# Editing a nanobody against a polyhydroxyalkanoic acid system protein

Target, a polyhydroxyalkanoic acid system protein from the Parcubacteria group: MGLFGSDIQKTIPHGLSPNEVIRRLKADLEQRLQQAYPDGDIRNLRQIWSGTDGSFTCSAGGREISGKMSVTTSTLSFEVDLPMLAGFAVDTDELADSVSAQISALLQ

Starting nanobody, numbered sequentially along the chain: QVQLQESGGGLVQAGGSLRLSCAASGSITSNSNMGWYRQAPGKEREFVATIDWDGDTLYADSVKGRFTISRDNAKNTVYLQMNSLKPEDTAVYYCAVFIKPPDRRERAKRYWGQGTQVTVSS

Backbone model:
Amino acid sequence: MGLFGSDIQKTIPHGLSPNEVIRRLKADLEQRLQQAYPDGDIRNLRQIWSGTDGSFTCSAGGREISGKMSVTTSTLSFEVDLPMLAGFAVDTDELADSVSAQISALLQ
Amino acid sequence: QVQLQESGGGLVQAGGSLRLSCAASGSITSNSNMGWYRQAPGKEREFVATIDWDGDTLYADSVKGRFTISRDNAKNTVYLQMNSLKPEDTAVYYCAVFIKPPDRRERAKRYWGQGTQVTVSS
Repeated sequence: MGLFGSDIQKTIPHGLSPNEVIRRLKADLEQRLQQAYPDGDIRNLRQIWSGTDGSFTCSAGGREISGKMSVTTSTLSFEVDLPMLAGFAVDTDELADSVSAQISALLQ
Repeated sequence: QVQLQESGGGLVQAGGSLRLSCAASGSITSNSNMGWYRQAPGKEREFVATIDWDGDTLYADSVKGRFTISRDNAKNTVYLQMNSLKPEDTAVYYCAVFIKPPDRRERAKRYWGQGTQVTVSS
């Protein structure tokens, strides 16, 4: 239910408009996550946006992943919730760095 | 805060068995996983096995079928039964607990034990 702390929390700078950030996330976020974690078998990414606040869900290895996103005039912040077993088994700092690198590349 | 105490390591011949135990002190809740990592000399620490409060498990491929993880929630203790041990299982085994706090603003927390040596001779 999202009341507990997330496994990944990151803030990434950007030099775009918030609407352009969201457009790029709608178009390419799934591919970027697949590139950040190719062994995760990420599929079925869905996003819901209310203004500049968004959420997403996807499947990774048959397990549901979810998160939240928030875009300001200069940053994108995101949080990712992993299933508890996956959170133990995965180096979440390493994963967060890989995801951040892919999203930063997307926002250039 | 959570403190972890491992026991059960030692020297064993290939093909043998060992049982590791790790008792946790402090607050352990139903939003916790307990488990094991290991680190061989000159290698990065690697995941071995984990178990959630409800008994669901996940194993590294290298240990599936040979290792069995279990937990006793009343004692806040996790166990690793290691069978059919191989020299490549030689490592320091670290107990770990992974807890998601009840505050969304805080990240999940990981607590580590001091480690226990397992040595498997050929």

All structures and effects on binding were computed rather than measured, and may be mistaken.

## Asp52→Asn/Arg105→Thr

This mutant removed a negative charge from the binder's CDR2 and a positive one from CDR3. Neither old residue had assignable contacts, since the starting design could not be placed reliably on the target. The edits were expected to hurt. The mutant's placement was also uncertain, leaving no structural explanation, and the starting design remained the current lead.

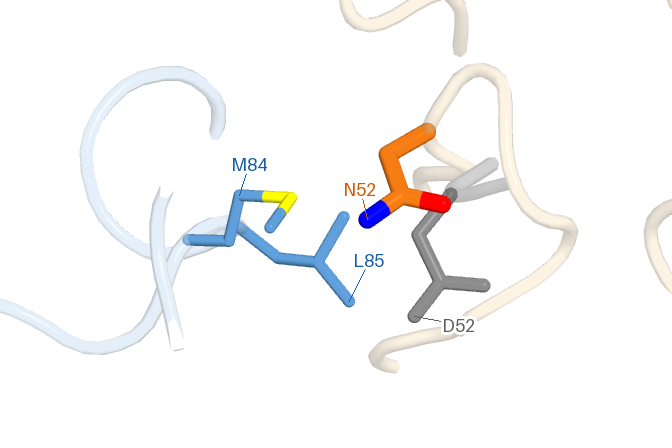
Asp52→Asn near target Met84 and Leu85, with the old side chain gray, the new one orange and target residues blue. Here and below, any dashes link polar atoms that lie close in one sampled model; the text goes by what most predictions agree on, which may be fewer bonds.

## Asn33→Ala/Pro102→Leu/Glu106→Arg

A polar CDR1 side chain was shortened, while CDR3 lost a proline and had a charge reversed, all at positions without known contacts. The combination was expected to help and became the current lead. The binder now had a defined site, with Ala33 against target Met84 and Phe88. A methyl group plausibly suited those nonpolar side chains better than an amide. Leu102 and Arg106 made no lasting contact, but may have contributed by reshaping CDR3.

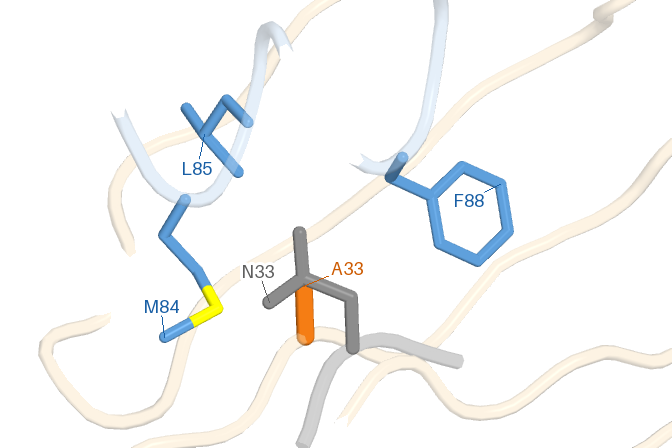
Asn33→Ala beside target Met84, Leu85 and Phe88.

## Ser32→Val/Ala108→Leu/Arg110→Tyr

In the current lead, Ser32 grazed target Met84, and Ala108 brushed target Ser6 and Asp7. Arg110 lay against target Phe88 and hydrogen-bonded to the backbone of Gly87 and Phe88. Replacing all three was expected to hurt badly. No dependable complex emerged, perhaps because tyrosine fitted poorly in arginine's place or leucine crowded the target.

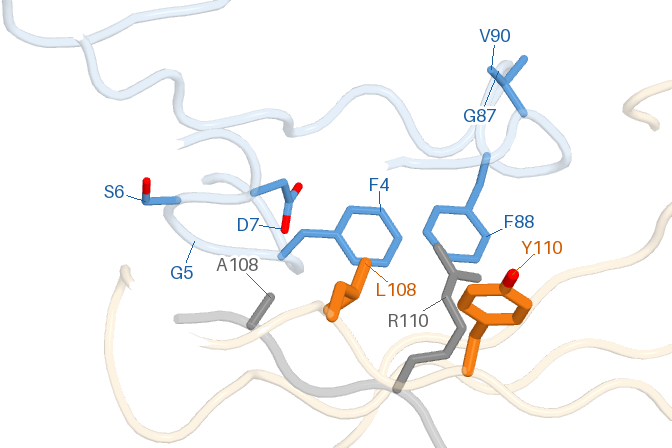
Arg110→Tyr and Ala108→Leu with target Ser6, Asp7, Gly87 and Phe88.

## Gly35→Tyr/Arg104→Tyr

Tyrosines replaced Gly35, which just reached target Phe88, and Arg104, which sat near the similarly charged target Lys68. The pair was expected to hurt, and the binder lost its defined placement. Any relief of charge repulsion may have been outweighed by putting a large ring where glycine had left room for Phe88.

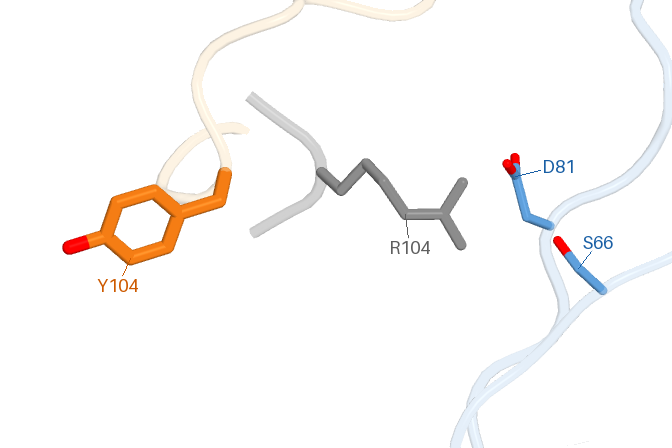
Arg104→Tyr overlaid on the earlier complex, near target Ser66 and Asp81.

## Ser32→Val/Arg107→Pro

Both old residues were marginal to the interface, Ser32 at target Met84 and Arg107 at target Asp7 and Gln9. The edits were expected to make little difference and were not kept. Val32 still grazed Met84, while Pro107 had no persistent partner. Binder Thr57 gained a hydrogen bond from its backbone to target Arg63, and binder Arg104 no longer sat close to target Lys68. Valine's tolerance here suggested that the earlier loss with Val32 owed more to Leu108 or Tyr110.

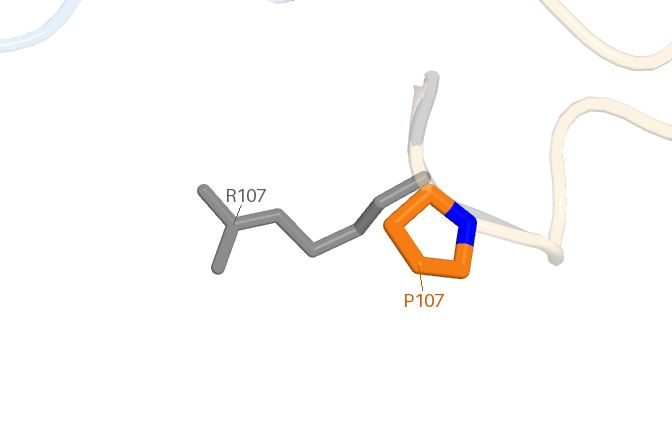
Arg107→Pro, with the old binder overlaid on the new complex and no target residue close enough to draw.

## Ser32→Met/Met34→Phe/Arg110→Phe

In CDR1, Ser32 and Met34 lightly touched target Met84 and Phe88, respectively, while Arg110 in CDR3 bonded to the target backbone at Gly87 and Phe88. These edits were expected to hurt severely. The binding arrangement became uncertain. Phenylalanine's side chain could not supply arginine's hydrogen bonds, though added bulk in CDR1 was another possible cause.

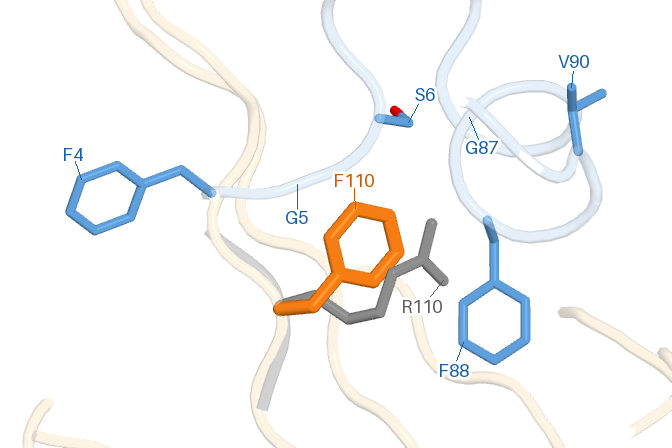
Arg110→Phe overlaid on the earlier complex, near target Gly87, Phe88 and Val90.

## Thr50→Ile/Asp52→Glu

Two CDR2 side chains were enlarged: Thr50, which rested on target Leu85 and Phe88, and Asp52, which also met Leu85. This was expected to hurt a great deal. The mutant had no reliable fit, suggesting that CDR2 had little spare room against this helical part of the target.

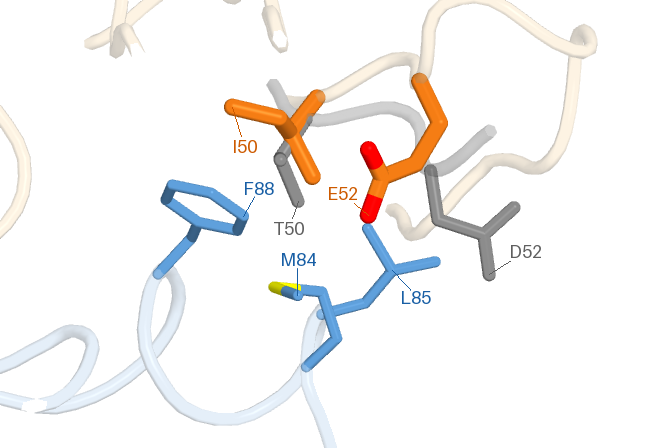
Thr50→Ile and Asp52→Glu beside target Met84, Leu85 and Phe88.

## Gly35→Leu/Thr50→Leu/Arg104→Pro

Leucines replaced Gly35 and Thr50, both adjoining target Phe88, and proline replaced Arg104 near target Lys68. Together they were expected to hurt greatly. No trustworthy contacts could be assigned. Positions 35 and 50 had now each been enlarged in two losing mutants, pointing to crowding around Phe88, although proline could also have distorted CDR3.

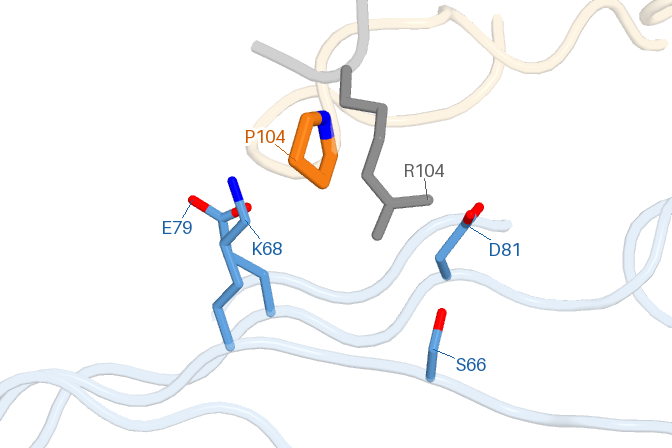
Arg104→Pro overlaid on the earlier complex, near target Lys68, Glu79 and Asp81.

## Asp56→Glu/Phe98→Arg

Asp56 in CDR2 skimmed target Leu85, and Phe98 in CDR3 lay across target Met84, Gly87 and Phe88. The edits were expected to help, and both entered the current lead.

Arg98 kept the contacts with target Gly87 and Phe88, adding a hydrogen bond to the Gly87 backbone and a salt bridge to Asp7. Binder Asp103, Arg104 and Ala108 gained hydrogen bonds to the target backbone at Gly5, Phe4 and Ser6, respectively. Since Glu56 still only skimmed Leu85, closer pairing of CDR3 with the target's N-terminal segment seemed the likelier explanation.

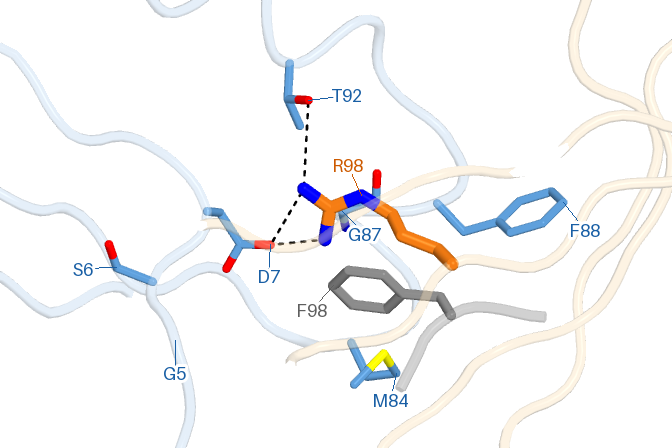
Phe98→Arg among target Asp7, Met84, Gly87 and Phe88.

## Leu58→Val/Ala96→Lys

This mutant shortened Leu58, which leaned on target Leu85, and put a long, charged side chain in place of Ala96, against target Phe88. It was expected to hurt binding. Both contacts survived, and Lys96 bonded to the Phe88 backbone. However, binder Arg98 shifted its hydrogen bonding from target Gly87 to Pro83 and Met84, binder Lys100 lost its salt bridge to target Asp7, and binder Leu102 left target Leu3. Accommodating lysine may have displaced CDR3.

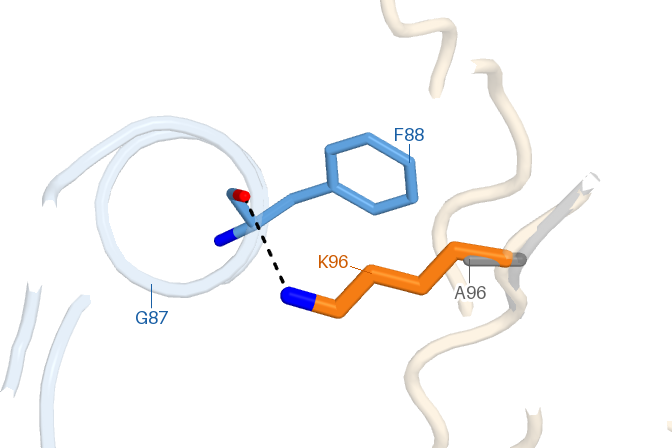
Ala96→Lys near target Gly87 and Phe88, with the old binder overlaid on the new complex.

## Ala33→Pro/Asp52→Glu/Asp103→Val

Ala33 touched target Met84 and Phe88, Asp52 touched target Leu85, and Asp103 paired backbone to backbone with target Leu3 and Gly5. Changing them was expected to hurt sharply. Pro33 and Glu52 retained the nonpolar contacts, but Val103 only brushed target Phe4 and Gly5. Binder Lys100 and Arg104 also lost their bonds to the target backbone at Leu82 and Phe4. Disrupted hydrogen bonding along CDR3 was a likely cost.

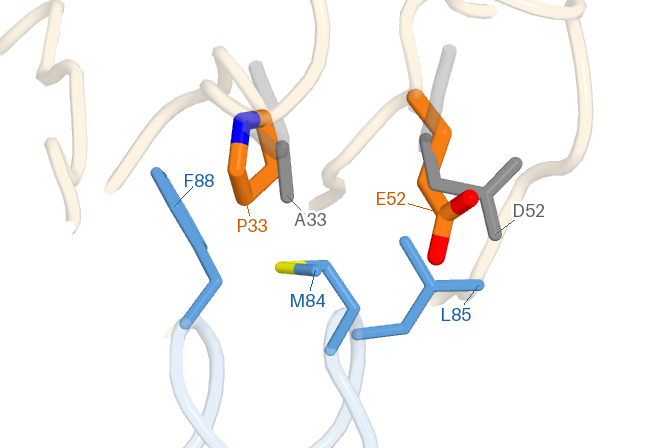
Ala33→Pro and Asp52→Glu with target Met84, Leu85 and Phe88.

## Arg98→Lys/Arg106→Gly

Arg98 linked target Asp7 with Gly87 and Phe88, while the backbone of Arg106 bonded to target Gln9. The edits were expected neither to help nor to hurt appreciably, so the current lead stayed. Lys98 preserved the Asp7 salt bridge, and Gly106 kept the Gln9 bond while adding one to the backbone of target Ser6. Binder Arg104 lost salt bridges to target Glu79 and Asp81, suggesting that these were dispensable or offset by new contacts.

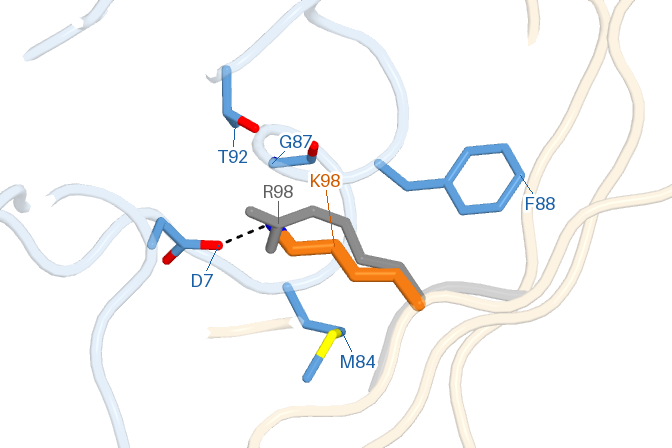
Arg98→Lys near target Asp7, Gly87 and Phe88.

## Ala33→Arg/Leu58→Val/Leu102→Gln

All three old residues had nonpolar partners on the target: Met84 and Phe88 for Ala33, Leu85 for Leu58, and by now Leu3 and Phe4 for Leu102. The substitutions were expected to hurt heavily. The binder no longer settled convincingly, plausibly because a bulky charge and a polar amide suited these oily surfaces poorly.

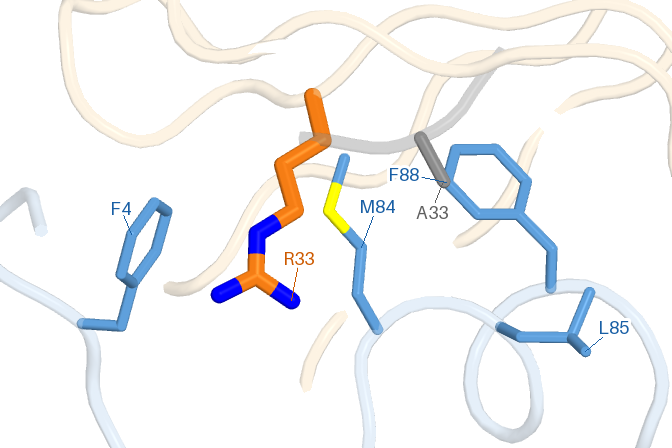
Ala33→Arg with target Phe4, Met84, Leu85 and Phe88.

## Arg98→Asn/Arg104→Val

Two CDR3 charges were removed: Arg98, paired with target Asp7, and Arg104, paired with target Glu79 and Asp81. Binding was expected to stay about the same, and the mutant was set aside. Asn98 made only glancing contacts, while Val104 rested on target Leu3. Binder Arg107 and Ala108 picked up contacts with target Asp7, which may have compensated. Neither arginine's salt bridges appeared essential.

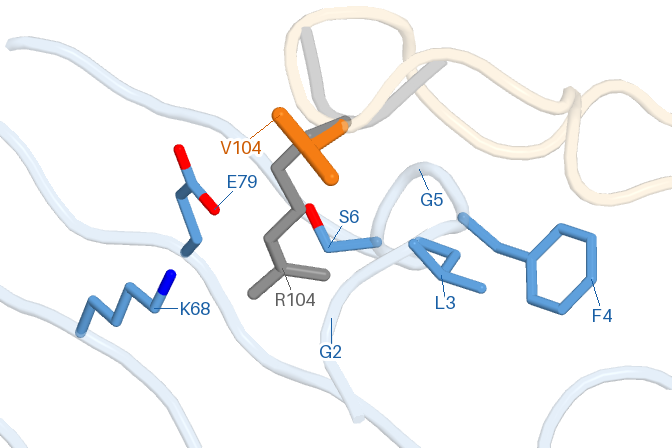
Arg104→Val near target Leu3, Phe4, Lys68 and Glu79.

## Arg98→Tyr/Arg110→Met

Both arginines lay against target Phe88. Arg98 also formed the salt bridge to target Asp7, and Arg110 bonded to the target backbone at Gly87, Phe88 and Val90. Replacing them was expected to help, making this mutant the current lead.

Tyr98 covered target Met84, Gly87 and Phe88 while hydrogen-bonding to Asp7, apparently combining the original phenylalanine's packing with a polar link. Met110 stayed against Phe88 without arginine's hydrogen bonds, and binder Arg107 gained bonds to target Thr92 and the Asp7 backbone. Less charge around the hydrophobic patch may have been favorable, though neither edit was tested alone.

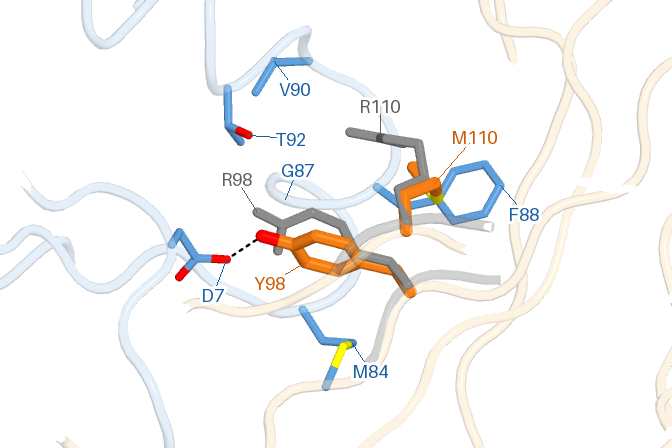
Arg98→Tyr and Arg110→Met among target Asp7, Met84, Gly87, Phe88 and Val90.

## Asp52→Glu/Pro101→Asp/Met110→Arg

Asp52 contacted target Leu85, Pro101 nestled against target Gly5 with a backbone hydrogen bond, and Met110 met target Phe88. The edits were expected to hurt. Arg110 recovered its former bonds and Glu52 reached target Met84, but Asp101 scarcely met Gly5. Binder Arg104 also lost its salt bridges and its bond to the backbone of target Phe4. Removing proline may have loosened CDR3, although the other edits could have shared the cost.

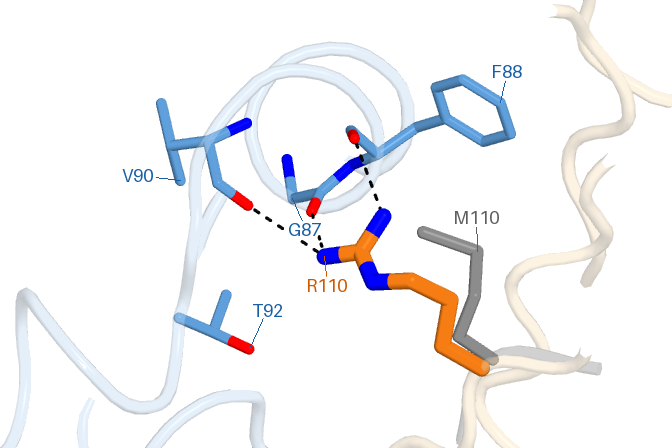
Met110→Arg beside target Gly87, Phe88, Val90 and Thr92.

## Thr50→Ile/Ala96→Trp

Larger hydrophobic residues replaced Thr50 and Ala96, which both bordered target Phe88. The pair was expected to hurt severely and left no well-defined complex. As with earlier enlargements at these positions, the likely problem was intrusion into the space around the target's ring.

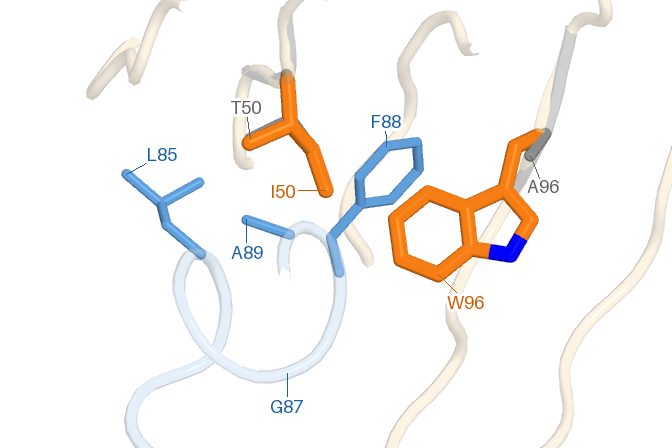
Thr50→Ile and Ala96→Trp overlaid on the earlier complex, near target Leu85, Phe88 and Ala89.

## Glu56→Leu/Leu58→Val

Both original CDR2 residues rested on target Leu85 in the current lead. Their replacement was expected to hurt. Leu56 and Val58 still touched Leu85, so the contacts did not explain the result. Every mutant containing Val58 had fared worse, hinting that leucine's longer reach mattered, but that edit was never isolated.

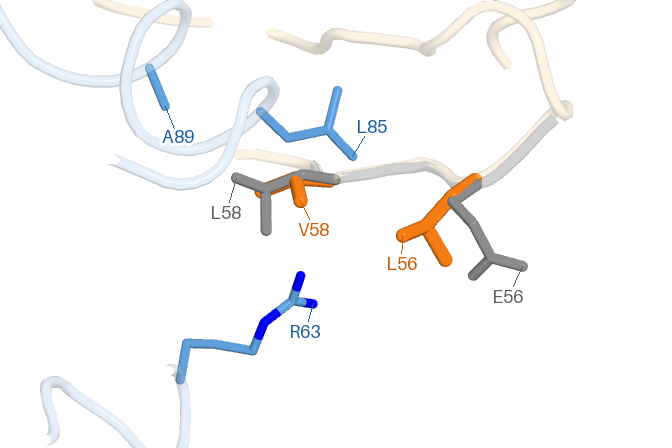
Leu58→Val and Glu56→Leu with target Arg63, Leu85 and Ala89.

## Asn31→Arg/Ser32→Asp/Tyr98→Thr

Asn31 sat against target Phe4 and Met84, Ser32 grazed Met84, and Tyr98 spanned target Asp7 and the patch around Phe88. These edits were expected to hurt badly. The binder's position became unreliable. Because a small residue at 98 had been tolerated earlier, the new CDR1 charges beside nonpolar target residues were plausible contributors, alongside loss of the ring.

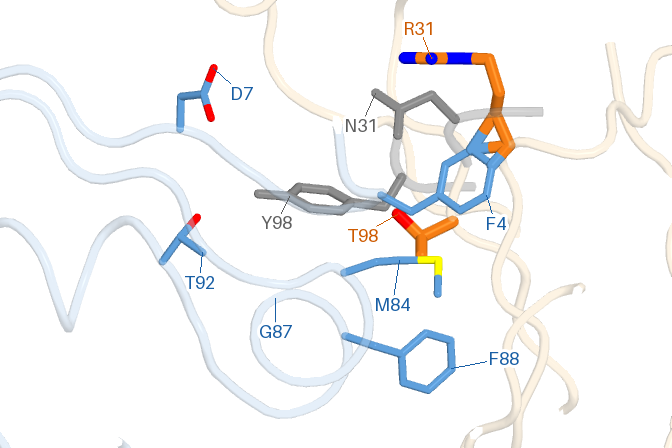
Tyr98→Thr and Asn31→Arg near target Phe4, Asp7, Met84 and Phe88.

## The final design and what the target wants

The best design came from the Arg98→Tyr/Arg110→Met mutant and was predicted to bind far better than the start. In all, it carried Asn33→Ala/Asp56→Glu/Phe98→Tyr/Pro102→Leu/Glu106→Arg/Arg110→Met.

Final sequence: QVQLQESGGGLVQAGGSLRLSCAASGSITSNSAMGWYRQAPGKEREFVATIDWDGETLYADSVKGRFTISRDNAKNTVYLQMNSLKPEDTAVYYCAVYIKPLDRRRRAKMYWGQGTQVTVSS

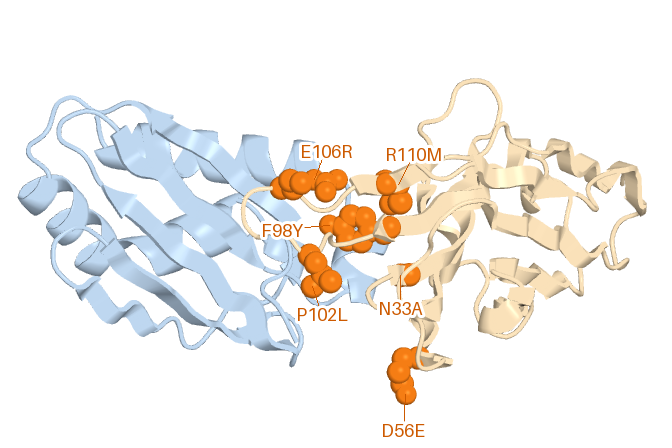
The final complex, with the target pale blue, the binder pale orange and side chains that differ from the start as orange spheres.

The predictions favored a binder that cradled target Met84, Leu85 and especially Phe88. Small residues at binder positions 33, 35, 50 and 96 appeared to leave room for that ring, while Tyr98, Met110 and framework residues Tyr37 and Phe47 surrounded it. Binder Asp52, Glu56 and Leu58 lined up against Leu85. Position 98 tolerated several side chains, but did best as tyrosine paired with a flexible, nonpolar methionine at 110.

They also favored backbone pairing between CDR3 and target Leu3 to Ser6, through binder Pro101, Asp103 and Ala108, with Leu102 and CDR1's Asn31 against target Phe4. Binder Lys100 and Arg107 added salt bridges to target Asp7 and Asp93, respectively, whereas those from binder positions 98 and 104 seemed replaceable.

The predictions disfavored extra bulk at the small positions around Phe88, new charges at binder positions 31 to 33, aromatic rings at 110, replacement of Asp52 or Leu58, and disruption of CDR3's backbone pairing. Since every mutant combined edits, these preferences for individual positions remained inferences.